# Engineering a minibinder for a glyoxalase/fosfomycin resistance/dioxygenase domain-containing protein

Target sequence: MEHKAISIRPFIGAKDFELSRSFYRDLGFEETILSHNMSVFKTDGLSFYLQDAYVKDWIDNTMIFLEVDDVNRFWEELVALNLTANYQEAKLTPIREDYWGRECFLHDPSGILWHFGEFFKS

Starting minibinder sequence: MRYNNAAYREAMRLLRRGDIEGAARFYARYNVKLIGYPDDEEAFEQYYQVFRRIFRREYDRMR

Structure prediction before any mutation:
Amino acid sequence: MEHKAISIRPFIGAKDFELSRSFYRDLGFEETILSHNMSVFKTDGLSFYLQDAYVKDWIDNTMIFLEVDDVNRFWEELVALNLTANYQEAKLTPIREDYWGRECFLHDPSGILWHFGEFFKS
Amino acid sequence: MRYNNAAYREAMRLLRRGDIEGAARFYARYNVKLIGYPDDEEAFEQYYQVFRRIFRREYDRMR
Repeated sequence: MEHKAISIRPFIGAKDFELSRSFYRDLGFEETILSHNMSVFKTDGLSFYLQDAYVKDWIDNTMIFLEVDDVNRFWEELVALNLTANYQEAKLTPIREDYWGRECFLHDPSGILWHFGEFFKS
Repeated sequence: MRYNNAAYREAMRLLRRGDIEGAARFYARYNVKLIGYPDDEEAFEQYYQVFRRIFRREYDRMR
């Protein structure tokens, strides 16, 4: 193959598209509007599409793992954003340790599950 | 549409009075209740340690 992959962008749905747009802007992603029913959100070379499409079974099985360099600092920053106070359906769950590392969890207003995780050193 | 948080306003009321510990514990308890684990003391402690630091800094800036 002569070409490399450049990026990967998951598509995630939204129960309330405008509410989810607000949530991801508050989370710190930069939004570029593509149409009335789709936006791209970007931070630090990472990106995803948010679409105005809600299928409960798809969202209930949508999970994103975002590897972070310091999950303790990431946890503190997430808490400081006060997201759960402004988004009634959002949930921010504190750090749990597993054999591979440590992670905390964020459910967005539609139920999309984000893991923010840090692997132990090998 | 975002919601205005009455619990956050109560935490800020406590903080403006100089009750940093009360504000941090109240708001930590509120957040642990939101995630559905009101009796999870480890989750409470993780929230409390962050809110305690944040609210102390905010109080010091209010003077």

Every structure and binding outcome here is a computational prediction, and none has been measured.

## Binder helices 2 and 3

The first mutant combines Tyr47Met and Val50Leu in binder helix 3. Following these mutations, predicted binding is greatly reduced. In the parent sequence, the best design so far, Tyr47 rests against target Trp75, Val79 and Pro94 and hydrogen-bonds to the backbone of target Leu92, while Val50 meets target Glu76 and Val79. The mutant cannot be placed reliably on the target. Methionine lacks both the ring and the hydroxyl of tyrosine, a plausible cause, although the larger leucine may contribute.

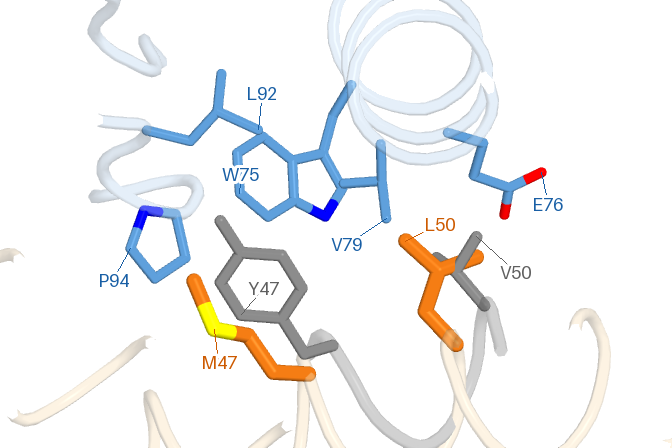
Tyr47Met and Val50Leu, with old side chains in gray, new ones in orange, and target Trp75, Glu76, Val79, Leu92 and Pro94 in blue. Only one of the repeated predictions is pictured each time, with dashes for its possible hydrogen bonds; some don't hold up in repeat predictions, and the text doesn't count them.

In terms of predicted binding, Tyr27Gln in helix 2 is a step backward from the parent sequence. The tyrosine lies against target Asn82 and hydrogen-bonds to it, whereas glutamine makes no lasting contact. The hydrogen bond from binder Asn31 to target Thr84 also disappears. A flexible amide apparently cannot replace the broad, rigid ring.

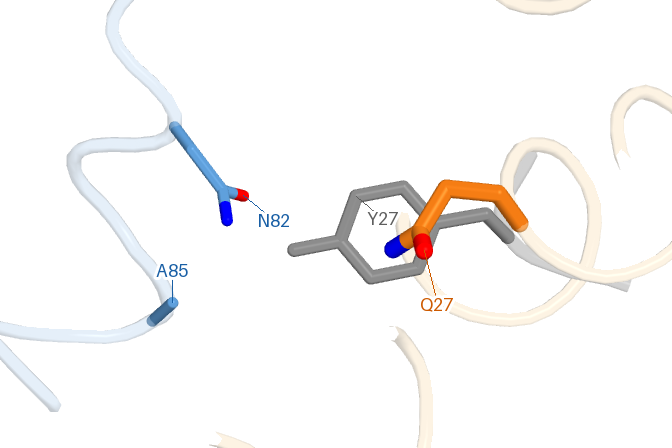
Tyr27Gln beside target Asn82 and Ala85.

Carrying Tyr47Asp, the modelled complex appears far less stable than that of the parent sequence. No dependable binding arrangement emerges, and this single mutation isolates the importance of Tyr47. Aspartate is probably too short to reach the backbone of target Leu92, and its charge would be costly to bury against target Trp75, Val79 and Pro94.

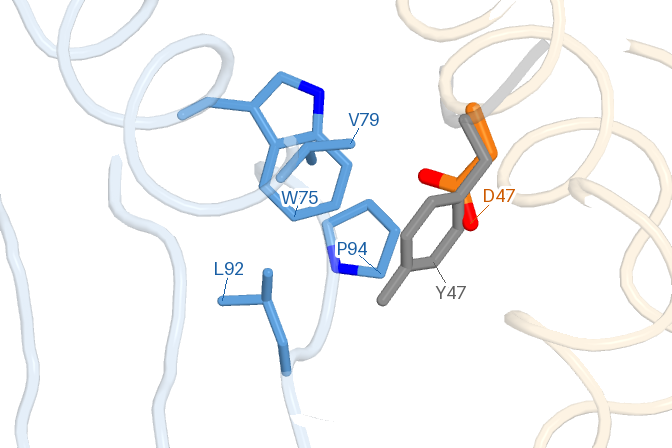
Tyr47Asp superimposed on the parent pose, with target Trp75, Val79, Leu92 and Pro94.

The helix 2 pair Leu34Ala and Ile35Met is a predicted loss for binding. Alanine gives up the contact that leucine makes with target Thr84. Methionine keeps the isoleucine's contact with target Thr93 and also reaches Pro94. The shortened side chain at 34 is the more obvious suspect, but the two effects cannot be separated.

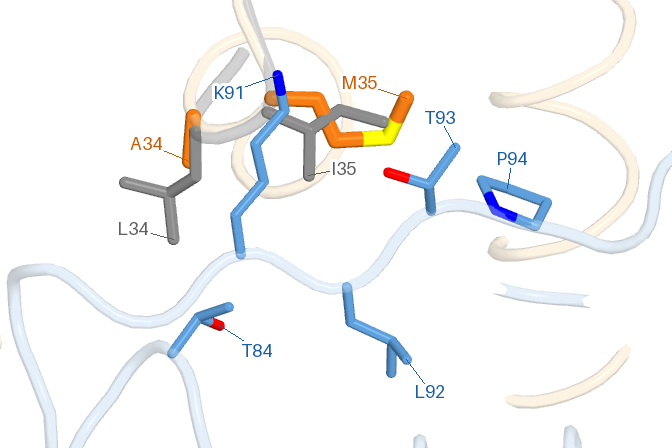
Leu34Ala and Ile35Met with target Thr84, Thr93 and Pro94.

## Binder helix 1 and the loop after helix 2

Following Asn5Gly and Tyr8Phe in helix 1, predicted binding is essentially unaltered, and the parent sequence is retained. Glycine loses the asparagine's contact with target Ala85, and phenylalanine only grazes target Asn82, against which the tyrosine rests. These contacts seem to contribute little.

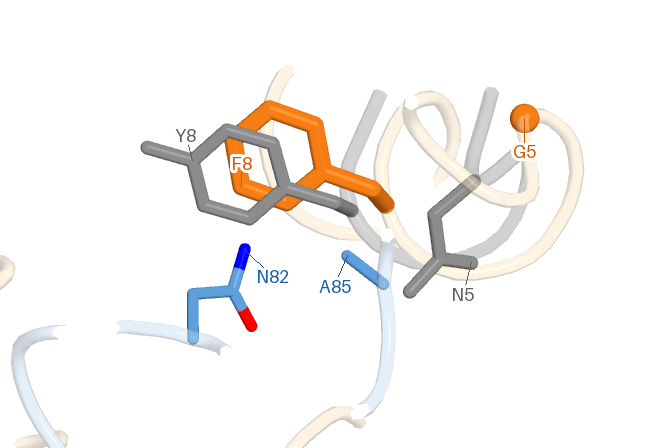
Asn5Gly and Tyr8Phe near target Asn82 and Ala85.

In terms of computed binding, Tyr37Met in the loop after helix 2 is an improvement over the parent sequence. Tyrosine has no persistent target contact here, and methionine just brushes target Thr93. A flexible side chain may fit this edge more easily, but so light a contact does not explain the gain. Met37 is carried forward.

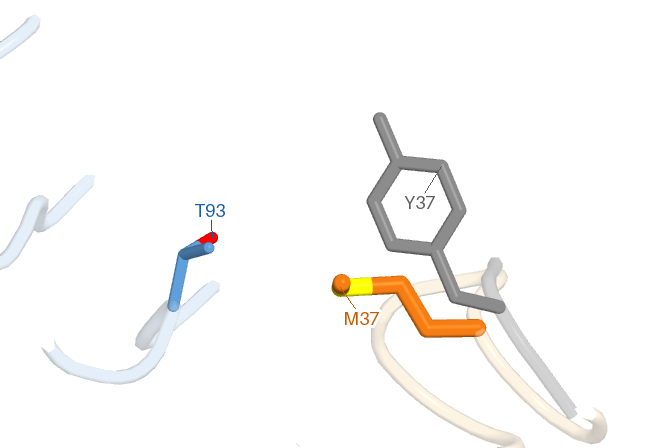
Tyr37Met near target Thr93.

## The helical face against target residues 75 to 96

Carrying Tyr27Lys and Arg53Trp, the predicted complex appears less stable than that of the new parent sequence. Lysine preserves the hydrogen bond to target Asn82 but not the ring's packing, and binder Asn31 again loses its bond to target Thr84. In helix 3, tryptophan removes the arginine's salt bridge to target Glu76 and finds no steady partner. Either mutation could account for the decline.

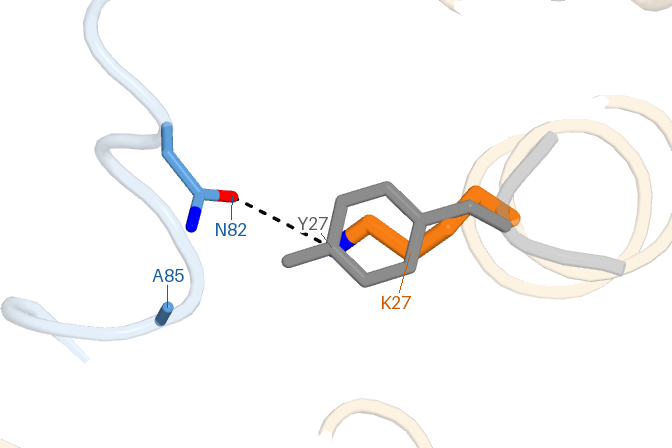
Tyr27Lys beside target Asn82 and Ala85.

Together, Phe51Met and Ile54Met in helix 3 are predicted to be binding-neutral, and neither is kept. The methionines take over the existing contacts, 51 with target Val79 and 54 with target Ala80, suggesting that this nonpolar patch accepts more than one hydrophobic shape. Added contacts from binder Tyr3 and Asn5 to target residues 84 to 86 bring no net benefit.

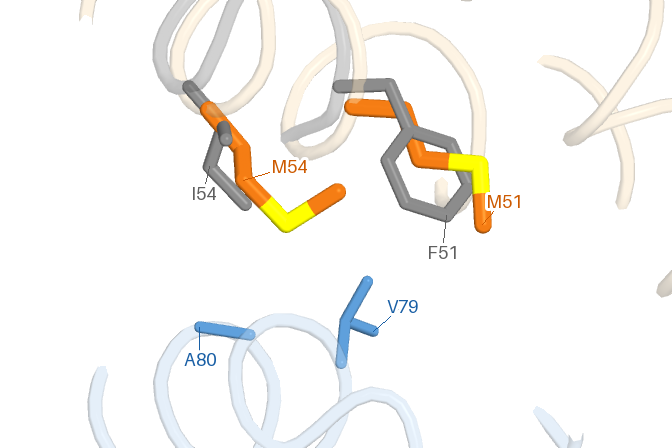
Phe51Met and Ile54Met with target Val79 and Ala80.

Following Tyr27Trp and Ile35Glu, modelled binding is sharply reduced. Tryptophan still hydrogen-bonds to target Asn82, but its packing shifts to Thr84 and Ala85. Ile35, which in this parent sequence lies against target Lys91 and Thr93, gives way to a glutamate that touches only Thr93 and hydrogen-bonds to it. Binder Asn5 and Tyr8 also gain hydrogen bonds, while Tyr3 leaves target Asn86. The contacts alone do not explain so large a loss, though partly burying a carboxylate may be costly.

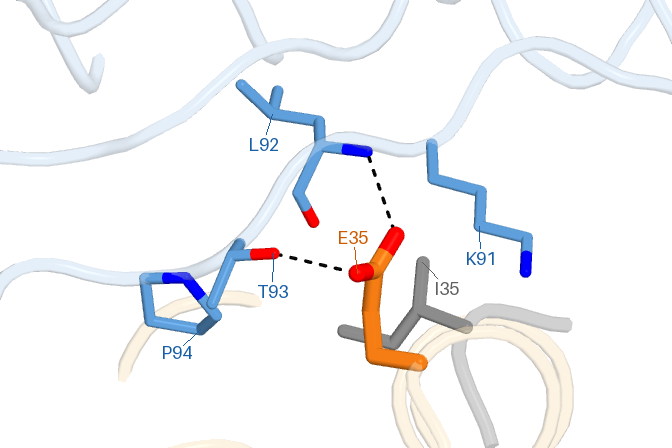
Ile35Glu beside target Lys91, Leu92, Thr93 and Pro94.

For predicted binding, Tyr27His with Ile35Leu is a step down from the parent sequence. Histidine keeps the hydrogen bond to target Asn82 without the tyrosine's packing. Leucine adds target Leu92 to the isoleucine's contacts, but neighbouring binder Leu34 separates from target Thr84. Gains near the binder's amino terminus, including a salt bridge from Arg2 to target Asp26, do not compensate. Every replacement of Tyr27 loses packing against target Asn82, which suggests a shared cause.

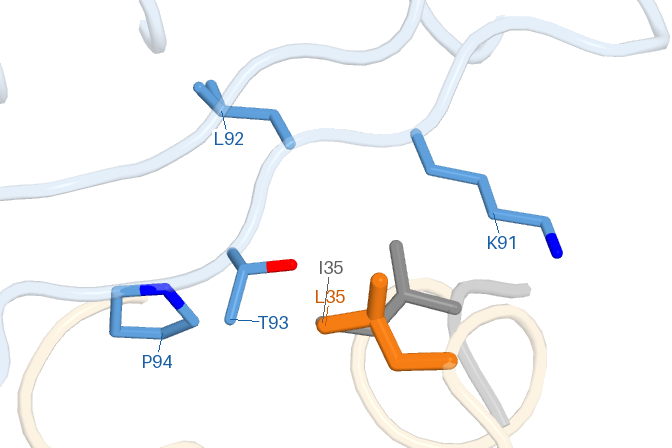
Ile35Leu beside target Lys91, Leu92, Thr93 and Pro94.

With Ala43Gln in helix 3, the computed complex appears less stable than that of the parent sequence. Both side chains touch target Pro94, and binder Asn5 and Tyr8 even gain contacts, so the contacts offer no clear explanation. One possibility is that a methyl group suits the proline ring better than a long polar side chain does.

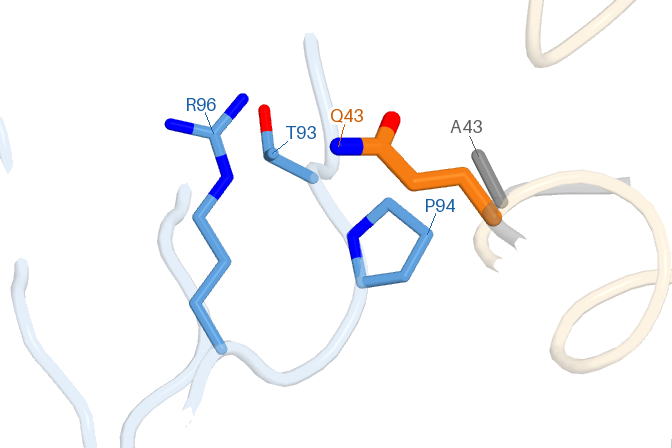
Ala43Gln with target Thr93, Pro94 and Arg96.

Asn31Asp in helix 2, combined with Phe51Met, is a large predicted loss for binding. In the parent sequence, Asn31 hydrogen-bonds to target Thr84 and Phe51 meets target Val79; the mutant has no well-defined position on the target. Because Phe51Met is tolerated alongside Ile54Met, suspicion falls on the aspartate, which adds a charge and removes a hydrogen-bond donor, although it is not tested alone.

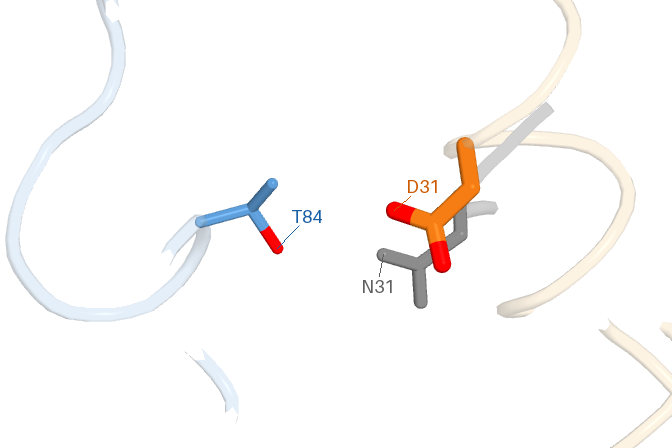
Asn31Asp near target Thr84.

## The binder's amino-terminal loop and helical face

Following Tyr3Asn and Phe51Trp, predicted binding is enhanced. In the amino-terminal loop, asparagine replaces the tyrosine's packing against target Asn86 with a hydrogen bond. The larger ring at 51 keeps target Val79 and extends to Asn82, which binder Tyr8 now also contacts. Either mutation may supply the gain. The bond from binder Asn31 to target Thr84 is lost, so it appears dispensable. Both mutations enter the parent sequence.

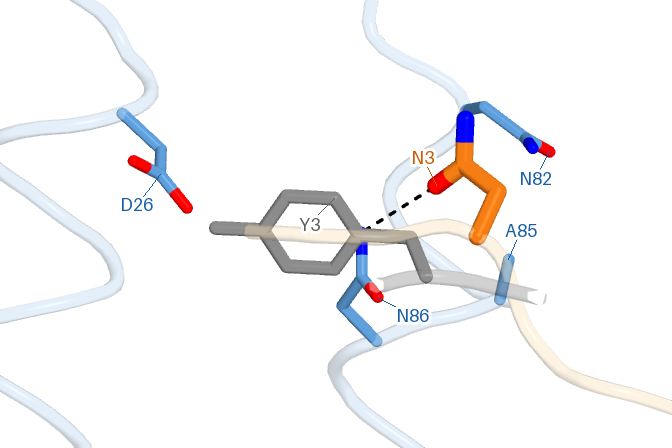
Tyr3Asn with target Asp26, Asn82, Ala85 and Asn86.

In terms of expected binding, Arg2Gln with Asn3Thr is neither a gain nor a loss, and the parent sequence stands. Arg2 only skims target Asn86 and Asn3 hydrogen-bonds to it, while neither replacement holds a target contact. That hydrogen bond thus seems to matter little, which points indirectly to Trp51 as the source of the preceding gain.

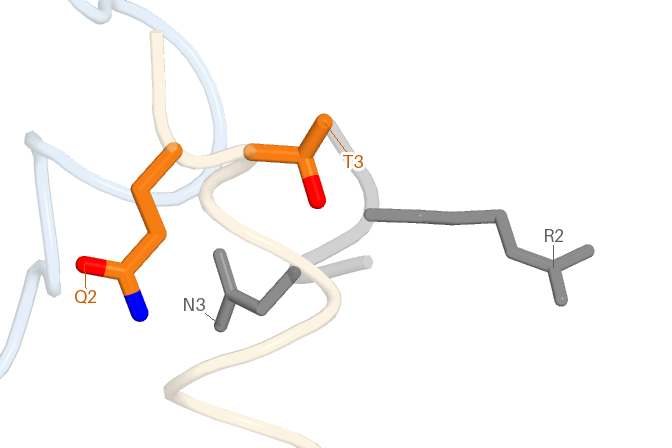
Arg2Gln and Asn3Thr, with the parent binder superimposed on the mutant pose and no target residue close enough to draw.

Carrying Glu42Asp and Val50Ala in helix 3, the modelled complex appears more stable than that of the parent sequence. Aspartate lightly touches target Ile95, where glutamate has no steady contact. Alanine keeps target Val79 but releases Glu76. Binder Arg53 and Ile54 now lie against target Glu76, and Ile54 also reaches Val79, although binder Gln46 loses a backbone hydrogen bond with target Trp75. A smaller residue at 50 may let the helix settle closer, but its effect is not isolated. Both mutations are carried forward.

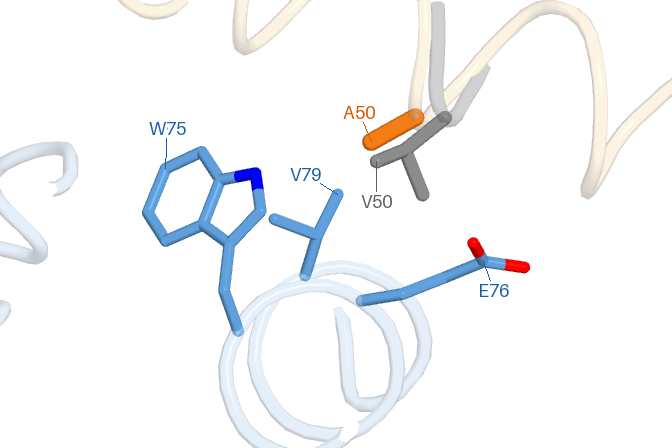
Val50Ala with target Trp75, Glu76 and Val79.

Tyr47Met with Arg57Asn, also in helix 3, is a severe loss for predicted binding. Methionine still touches target Trp75 and Pro94 but loses Val79 and the hydrogen bond to the Leu92 backbone. Asparagine abolishes the salt bridge from Arg57 to target Glu76. Binder Asn4, Gln46 and Arg53 also lose packing, although Asn31 regains its bond to target Thr84. The result fits the earlier sensitivity of position 47, and the missing salt bridge may add to it.

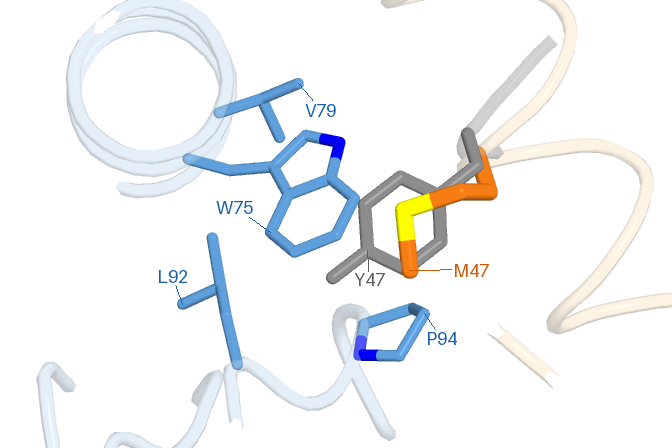
Tyr47Met with target Trp75, Val79, Leu92 and Pro94.

Following Ile35Gln and Ala50Glu, computed binding is greatly reduced. In the parent sequence, Ile35 lies against target Lys91 and Thr93, and Ala50 against target Val79. The mutant yields no trustworthy complex, so its contacts are unknown. Both mutations put polar groups at sites of nonpolar packing, and glutamate at 50 may also be repelled by target Glu76.

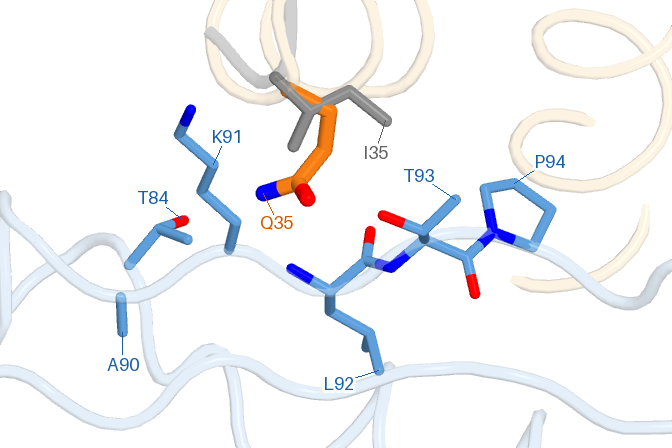
Ile35Gln superimposed on the parent pose, with target Thr84 and Ala90 through Pro94.

## What the target asks of a binder

The best design carries Tyr3Asn, Tyr37Met, Glu42Asp, Val50Ala and Phe51Trp. It is predicted to bind far better than the starting design, and its interface is modelled with confidence.

Final sequence: MRNNNAAYREAMRLLRRGDIEGAARFYARYNVKLIGMPDDEDAFEQYYQAWRRIFRREYDRMR

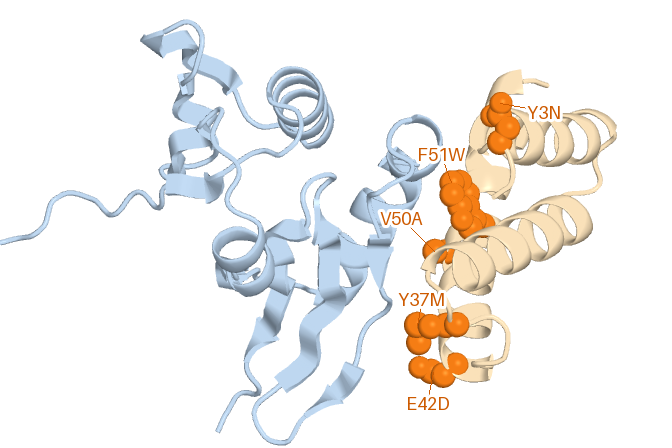
The whole final complex, with the target in pale blue, the binder in pale orange and side chains that differ from the start as orange spheres.

The predictions favor a binder anchored by two tyrosines. Tyr47 covers target Trp75, Val79 and Pro94 while hydrogen-bonding to the Leu92 backbone, and Tyr27 supplies both packing and a hydrogen bond at target Asn82.

Along helix 3, they favor alanine at 43 and probably at 50, with larger hydrophobic residues at 51 and 54 over target Val79 and Ala80. Arginines at 53 and 57 complement target Glu76. Binder Gln46, never mutated, contacts target Trp75, Pro94 and Ile95. In helix 2, Leu34 and Ile35 appear best retained against target Thr84, Lys91 and Thr93, although the evidence, as for most of helix 3, comes from paired mutations. Methionine is preferred to tyrosine at loop position 37, and the binder's amino-terminal region is comparatively permissive.

The predictions argue against replacing either anchoring tyrosine or placing glutamine at 43. They also caution against acidic residues at binder positions 31, 35, 47 and 50, since every mutant carrying one is predicted to bind far worse.